# Designing a minibinder against a DUF6378 domain-containing protein

A surface that mixes oily side chains with charges makes two demands of a binder, which must cover the nonpolar groups without stranding the charged ones away from water or a partner. The DUF6378 domain-containing protein from Coriobacteriia presents such a surface, largely helical, with methionines and aromatic rings lying among acidic and basic residues.

Target sequence: MSEDDKTEQTPFVEELLKALPKKASYAMTEETERSRLLDDARKVVCCDREIKYGFVEDNFWDIARMWGVYLGVDLERRDVANMMILLKVARNNHAHPDDPGHRDNWVDIAGYAACGAEVDV

The starting binder has 68 residues and meets the target through two helices and the loop between them.

Starting sequence: MTLEELEAIMRRRRREADEIYEDILRRRAERSGDPDPDRPFDLYDDMEEVLDIISDILLRRVLRELEN

Computed backbone of the complex, before any changes:
């Protein structure tokens, strides 16, 4: 574990944190499920080996071509993002909320939405 | 359009899609080189799953045409 660098907190900062209301301290860290899910989505879309200049653009064009050839229609990169999102919605519609992959589907929806926003220009 | 013409179109489309898919996999192998795929976001698995859904939809359409 990368220990949080505790040596960066002075004794004054520690005393200040103890004096603050517990709720106010937690609110400053943004530790809600919404926040955690967005952090997870950011990790998904910012994986360094799969994320480069043009990675989303190139792959989404290739996928749009492949699906479009099979469907007999012209697809755009935003269609790829939307169809991926719909896949994840459909999985969650058939999954119990306690199933291990259910939350991951929500993370992926957020991740594909970010990719879609980037290519829909 | 005849059923024979529809079947020919579907076979050609499948071959073209397969070629694109193989190209995607080849480029993935060239870019990755990384044996540790600790990635929650699995673009290529999702791509394949949607393709399977598309294929199933198209197969059901062909079967309906044959029944009529």
């Amino acid at each position: 574990m990368s220990e949080d660098d505790k040596t960066e907190q002075t004794p004054f900062v520690e005393e200040l944190l103890k004096a603050l209301p517990k709720k106010a301290s937690y609110a400053m860290t943004e530790e809600t499920e919404r926040s955690r899910l967005l952090d997870d989505a950011r990790k998904v879309v910012c994986c360094d080996r799969e994320i480069k200049y043009g990675f989303v653009e190139d792959n989404f064009w290739d996928i749009a071509r492949m699906w479009g050839v099979y469907l007999g229609v012209d697809l755009e990169r935003r269609d790829v993002a939307n169809m991926m999102i719909l896949l994840k919605v459909a999985r969650n519609n058939h999954a119990h909320p306690d199933d291990p992959g259910h939350r991951d589907n929500w993370v992926d929806i957020a991740g594909y939405a970010a990719c879609g926003a980037e290519v829909d220009v | 359009m005849t059923l024979e013409e529809l079947e020919a179109i579907m076979r050609r489309r499948r071959r073209e899609a397969d070629e694109i898919y193989e190209d995607i996999l080849r480029r993935r192998a060239e870019r990755s080189g990384d044996p540790d795929p600790d990635r929650p976001f699995d673009l290529y698995d999702d791509m394949e799953e949607v393709l399977d859904i598309i294929s199933d939809i198209l197969l059901r359409r062909v079967l309906r045409e044959l029944e009529n």

Every structure described here, and every gain, loss or tie, is a computed estimate rather than a measurement. Each design is made from, and compared with, the best one so far, called the reference.

## The connecting loop and its neighbouring helices

The first design combines Phe41 to Leu, in the loop, with Leu51 to Glu, in the second helix, and ranks far lower. In the reference, Phe41 lies against the target's Val44, Asp108, Tyr112 and Cys115, while Leu51 rests on its Tyr70. The variant cannot be placed reliably. A carboxylate may be a poor cover for an aromatic ring, but the two edits cannot be judged separately.

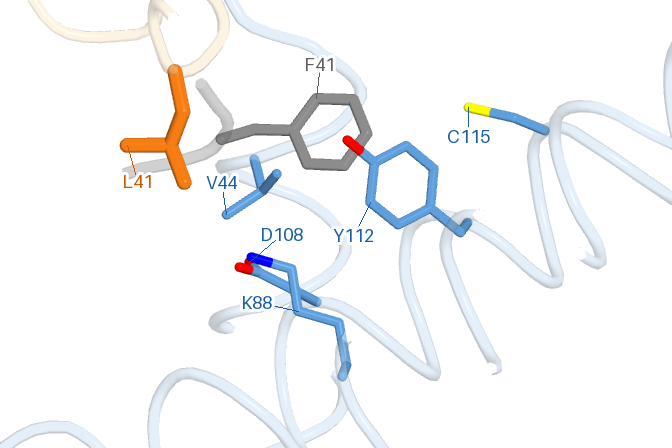
Phe41 to Leu near the target's Val44, Asp108 and Tyr112, with the variant laid onto the earlier pose; old side chains are gray, new ones orange and target residues blue. The close-ups each come from a single predicted structure, whose polar contacts are dashed; the discussion ignores those that don't recur across predictions.

Phe41 to Met, made alone, ranks about level with the reference. Methionine keeps the contacts with the target's Val44, Asp108 and Tyr112 and gives up Cys115. A flexible nonpolar chain can apparently stand in for the ring, though the starting design remains the reference.

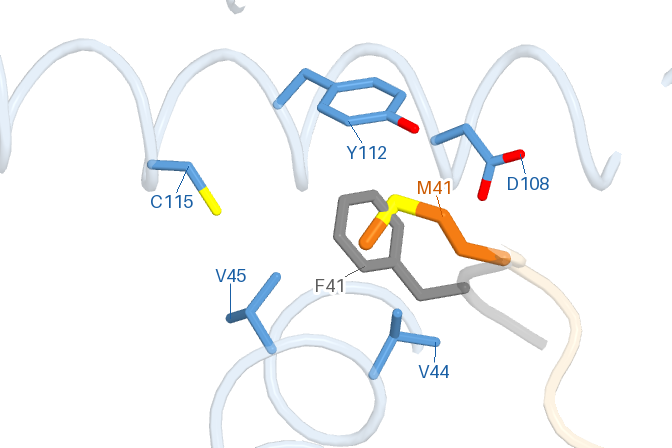
Phe41 to Met beside the target's Val44, Asp108, Tyr112 and Cys115.

With Glu49 to Met, in the second helix, the design ranks far lower and has no dependable pose. The glutamate lies along the target's Leu87 and forms a salt bridge with its Arg91. Methionine could supply the nonpolar contact but not the charge, which suggests that the ion pair matters.

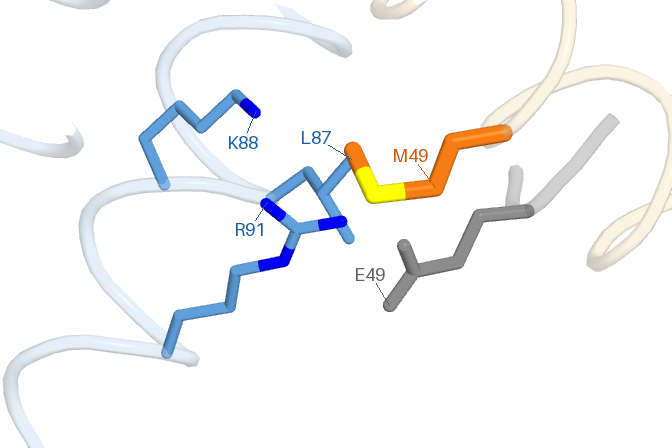
Edit Glu49 to Met, laid onto the earlier pose, near the target's Leu87, Lys88 and Arg91.

Ser32 to Lys, at the end of the first helix, also ranks far lower. The serine only grazes the target's Arg49 and Glu50, and the variant's placement is uncertain. Lysine might be repelled by the arginine, but it might equally pair with the glutamate, so these contacts do not explain the loss.

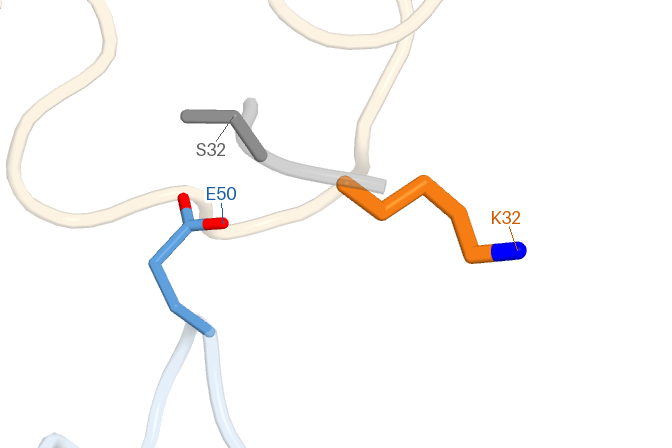
Ser32 to Lys, laid onto the earlier pose, beside the target's Glu50.

Ser32 to Phe together with Phe41 to Met ranks higher. The new ring reaches the target's Glu50 and Phe55, while Met41 sits much as it did when tried alone. Elsewhere, the binder's Arg13 gains a hydrogen bond to the backbone of the target's Tyr70. Since Met41 alone makes little difference, Phe32 is the likelier source of the gain, perhaps by covering surface that serine cannot reach. Both edits enter the reference.

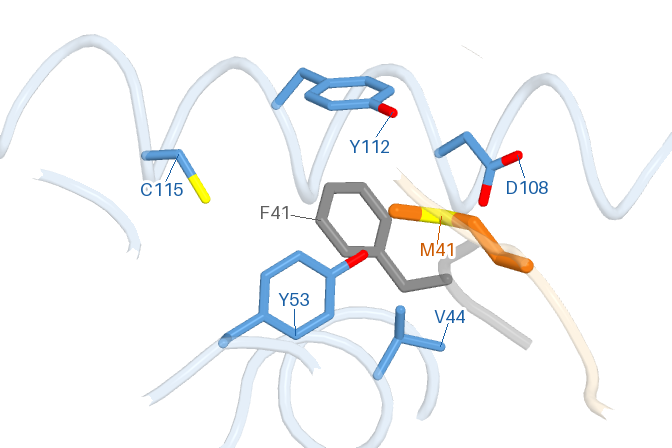
Phe41 to Met among the target's Val44, Tyr53, Asp108, Tyr112 and Cys115.

## The first helix along the target's Asp62 and Tyr70

Ile24 to Lys ranks far lower. The isoleucine rests against the target's Asp62, which might seem to invite a positive charge, yet no reliable complex emerges. That aspartate already pairs with the binder's Arg27 and has the target's Arg65 nearby, so another cation may be unwelcome.

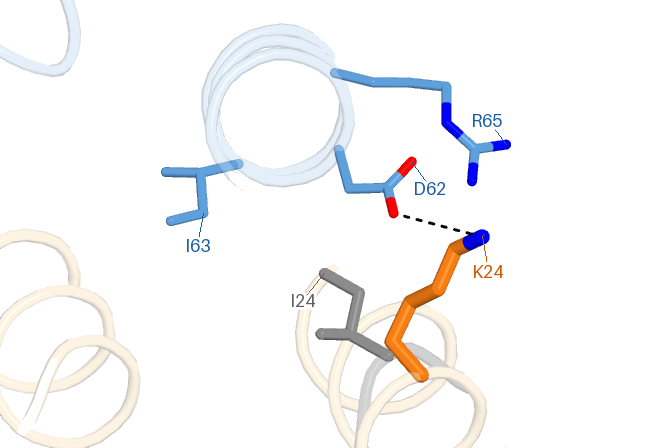
Ile24 to Lys near the target's Asp62, Ile63 and Arg65.

Arg13 to Lys preserves the charge, and the design ranks far lower, without a trustworthy pose. Arginine both leans on the target's Tyr70 and donates a hydrogen bond to its backbone. Lysine is shorter and lacks the flat guanidinium group, so it may be unable to do both.

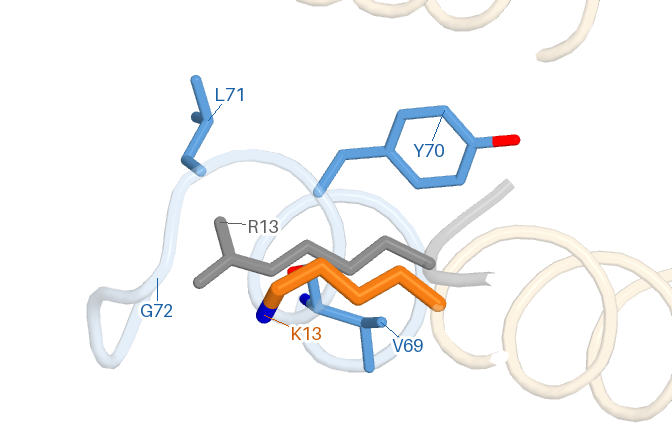
Arg13 to Lys beside the target's Val69, Tyr70, Leu71 and Gly72.

A design with Arg13 to Met likewise ranks far lower and cannot be positioned with confidence. Methionine could lie against the target's Tyr70, but its side chain donates no hydrogen bond. Neither charge alone nor a long nonpolar chain seems to replace arginine here.

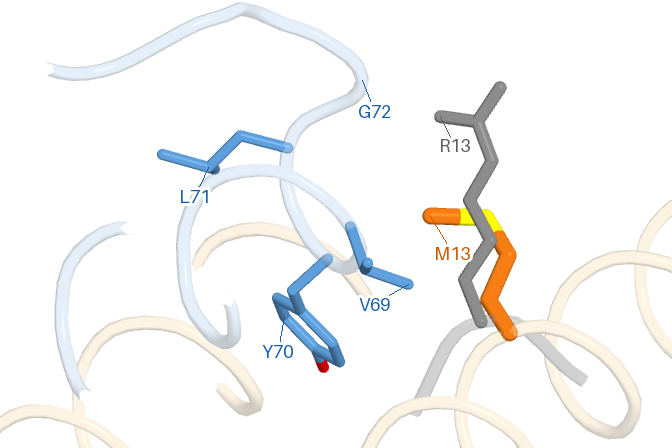
Arg13 to Met, with the target's Val69, Tyr70, Leu71 and Gly72.

## The nonpolar faces of the helices and their charged borders

Leu43 to Ile, early in the second helix, ranks higher and is carried forward. Leucine touches the target's Asn59, Phe60, Ile63 and Tyr112, whereas isoleucine retains only Tyr112. The binder's Leu58 also loses contact with the target's Tyr70. Branching closer to the backbone may fit this spot better, but the contacts themselves do not account for the gain.

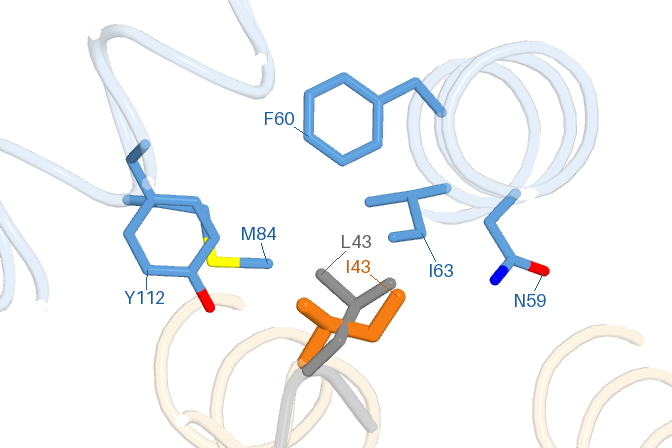
Leu43 to Ile amid the target's Asn59, Phe60, Ile63, Met84 and Tyr112.

The design that pairs Met10 to Leu with Val50 to Ile ranks higher and becomes the reference. In the first helix, Leu10 only brushes the target's Tyr70, on which methionine rested. In the second, Ile50 keeps valine's contacts with the target's Trp67 and Leu87 and extends to Met83 and Met84. The binder's Arg39 also settles against the target's Glu50. Filling a nonpolar hollow with an extra carbon is a plausible benefit, although neither edit is tested alone.

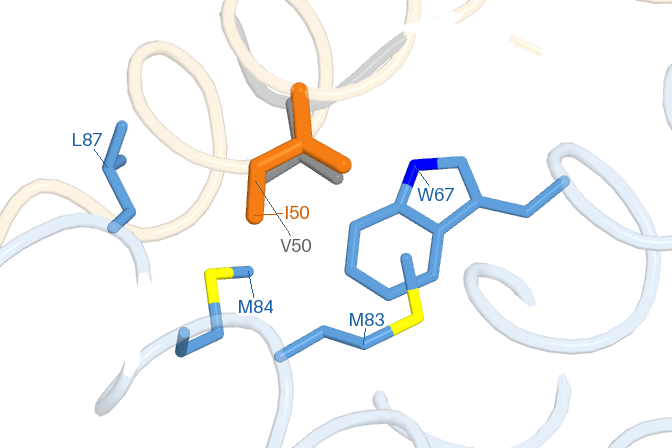
Val50 to Ile against the target's Trp67, Met83, Met84 and Leu87.

Making Arg27 to Leu and Ile53 to Leu together gives a design that ranks far lower and lacks a reliable pose. Arg27 forms a salt bridge with the target's Asp62, despite the like charge of its Arg65 nearby, while Ile53 hardly reaches its Leu87. Losing the bridge is the more obvious cost, but the second edit may contribute.

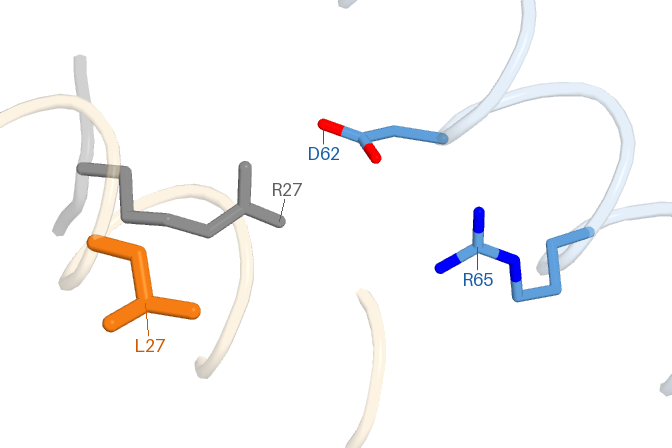
Arg27 to Leu near the target's Asp62 and Arg65.

Leu10 to Glu with Ile54 to Phe ranks far lower. Locally both look productive: Glu10 hydrogen-bonds to the target's Tyr70, and Phe54 adds its Trp67 and Met83 to isoleucine's contacts with Tyr70 and Leu71. However, the binder's Arg13 loses its hydrogen bond to the target backbone, and its Arg28 and Arg39 lose a salt bridge and a packing contact, respectively, with the target's Glu50. Either edit could be shifting the binder at the expense of these interactions.

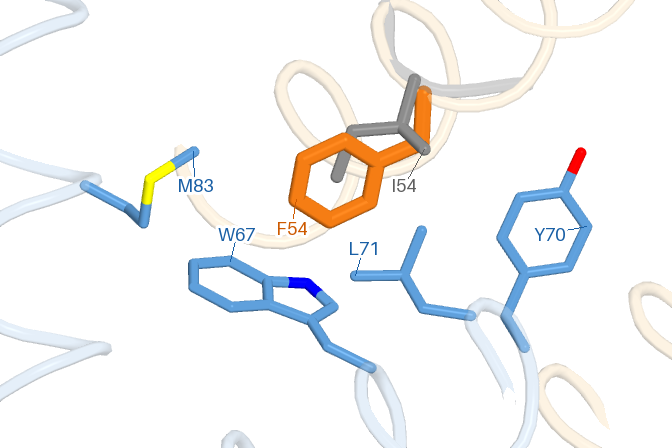
Ile54 to Phe among the target's Trp67, Tyr70, Leu71 and Met83.

Ile54 to Met leaves the ranking essentially unchanged, and the reference keeps isoleucine. Methionine adds the target's Trp67 to the existing contacts with Tyr70 and Leu71. In the binder's loop, though, Arg39 no longer lies against the target's Glu50, and Met41 withdraws from its Asp108 and Gly111. The gain and the losses may offset each other.

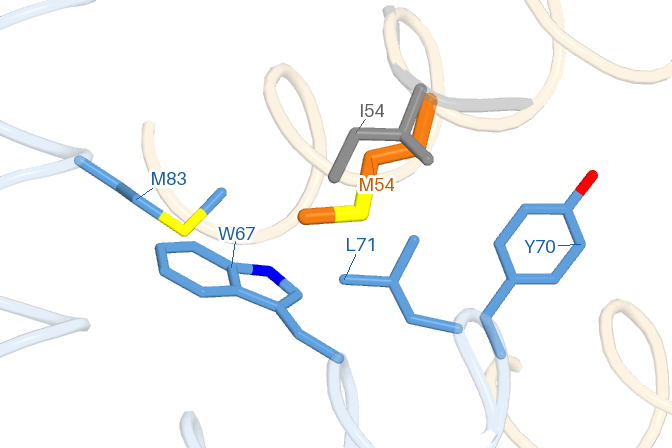
Ile54 to Met beside the target's Trp67, Tyr70, Leu71 and Met83.

With Asp46 to Trp, in the second helix, the design ranks far lower. The aspartate forms salt bridges with the target's Lys88 and Arg91 and a hydrogen bond with its Tyr112, although Asp108 is close. Tryptophan touches the target's Met84, Leu87 and Arg91 but supplies none of these polar bonds, and contacts of the binder's Phe32 and Arg39 are also lost. Bulk appears to be a poor exchange for a charge with partners on hand.

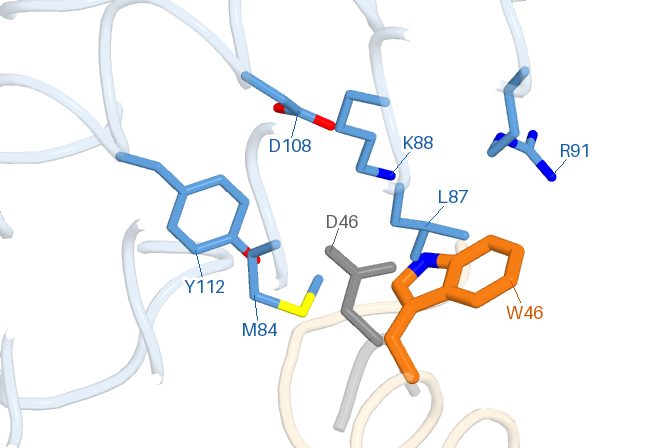
Asp46 to Trp, surrounded by the target's Met84, Leu87, Lys88, Arg91, Asp108 and Tyr112.

## The first helix around the target's Met66 and Phe55

Arg13 to Gln combined with Ala17 to Met ranks far lower. Met17 makes fuller contact with the target's Met66 than alanine does, but Gln13 leaves Tyr70 and only skims Val69. Farther away, the binder's Arg28 and Arg39 lose salt bridges to the target's Glu50 and Asp48, respectively. The result fits the other replacements of Arg13, though Met17 may share responsibility.

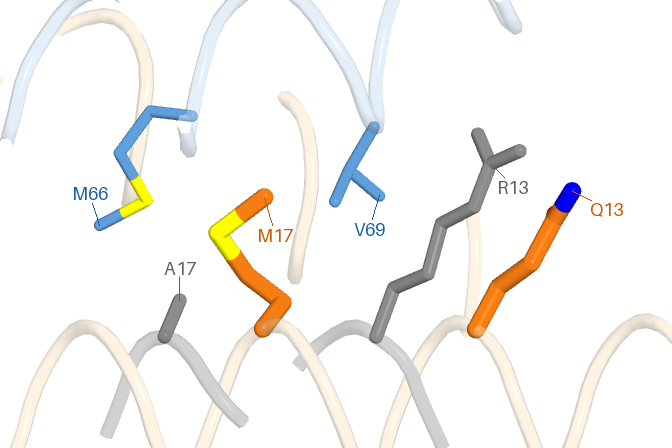
Arg13 to Gln and Ala17 to Met near the target's Met66 and Val69, with the old binder laid onto the new pose.

Tyr21 to Ser ranks higher and is adopted as the reference. Serine still touches the target's Met66, and the binder's Ala17 now does so properly too, while its Met47 loses packing against the target's Trp67. Removing the ring may let the first helix settle more closely over Met66.

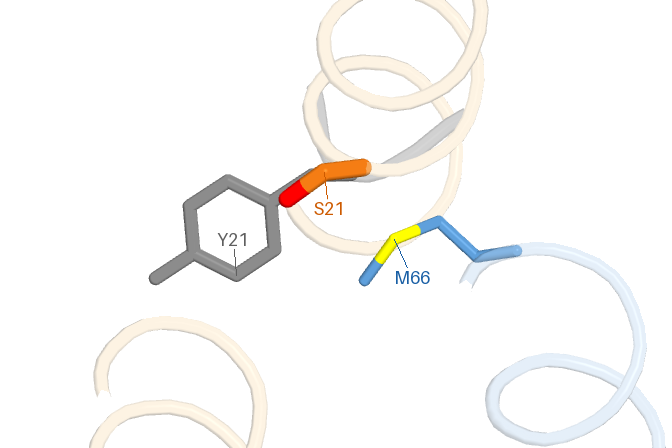
Tyr21 to Ser beside the target's Met66.

Ser21 to Phe ranks lower. The ring contacts the target's Met66, and the binder's Ile43 and Met47 pick up the target's Ile63 and Trp67, respectively. However, the binder's Ala17 leaves Met66, and its Phe32 loses both packing and a backbone hydrogen bond with the target's Arg49. Since tyrosine and phenylalanine both trail serine, the drawback is probably the ring's size rather than tyrosine's hydroxyl.

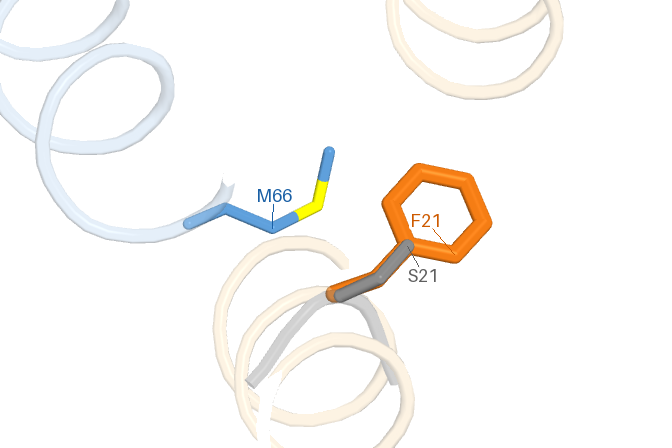
Ser21 to Phe against the target's Met66.

A design carrying Arg14 to Lys and Arg31 to Ala ranks lower. Lys14 keeps arginine's contact with the target's Tyr70, but Ala31 gives up a hydrogen bond to the backbone of its Tyr53 and contact with its Phe55. The binder's Arg13 also loses its hydrogen bond to the target backbone, while its Glu16 and Ile54 gain nonpolar contacts. The missing hydrogen bonds may explain the decline, which cannot be assigned to either edit alone.

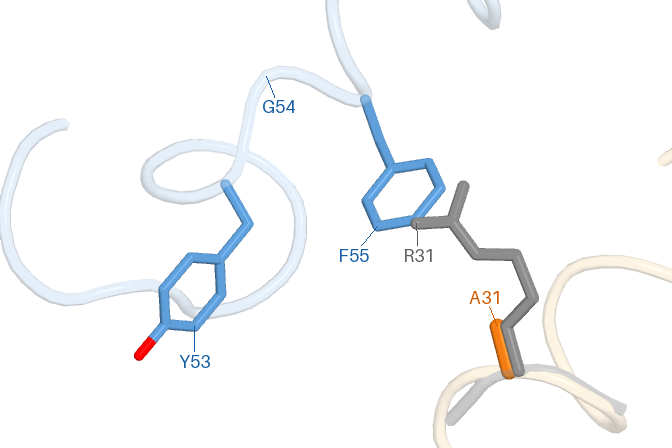
Arg31 to Ala near the target's Tyr53, Gly54 and Phe55.

## What the target asks of a binder

The best design overall carries Met10 to Leu, Tyr21 to Ser, Ser32 to Phe, Phe41 to Met, Leu43 to Ile and Val50 to Ile. It ranks far higher than the start, and its interface is predicted with confidence.

Final sequence: MTLEELEAILRRRRREADEISEDILRRRAERFGDPDPDRPMDIYDDMEEILDIISDILLRRVLRELEN

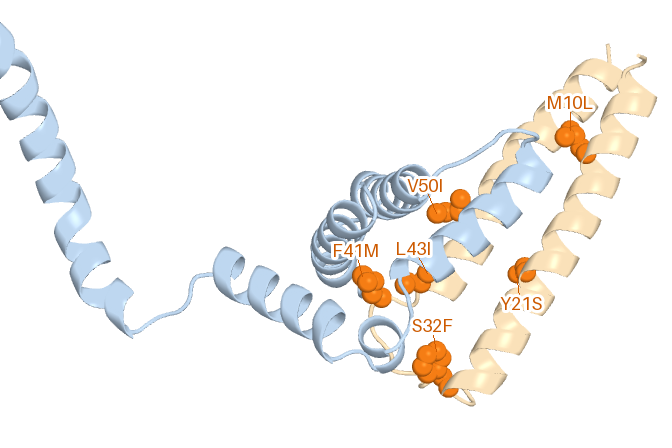
The final complex, with the target pale blue, the binder pale orange and side chains that differ from the start shown as orange spheres.

The predictions favor a nonpolar core of moderately sized side chains. The binder's Met47, Ile50, Leu51 and Ile54 cover the patch formed by the target's Met66, Trp67, Tyr70, Met83 and Leu87, and methionine serves about as well at binder position 54. Binder position 43 does better with isoleucine than leucine, and 41 accepts methionine or phenylalanine. A ring appears useful at binder position 32, by the target's Arg49 and Glu50, while position 21, facing its Met66, does best with the small serine.

Around this core, the predictions favor specific polar partners. The binder's Asp46 and Glu49 answer the target's basic patch at Lys88 and Arg91, and its Arg13 meets Tyr70. On less direct evidence, arginines are also worth keeping at binder positions 27, 28, 31 and 39, facing the target's Asp62, Glu50, Tyr53 backbone and Asp48, respectively.

The edits to avoid, by these estimates, are those that replace Arg13, trade the paired acids for nonpolar side chains, put lysine at binder position 24 or 32, or return a ring to position 21. Added contact at an edited residue is not enough to raise a design's rank, particularly when hydrogen bonds and salt bridges are lost elsewhere.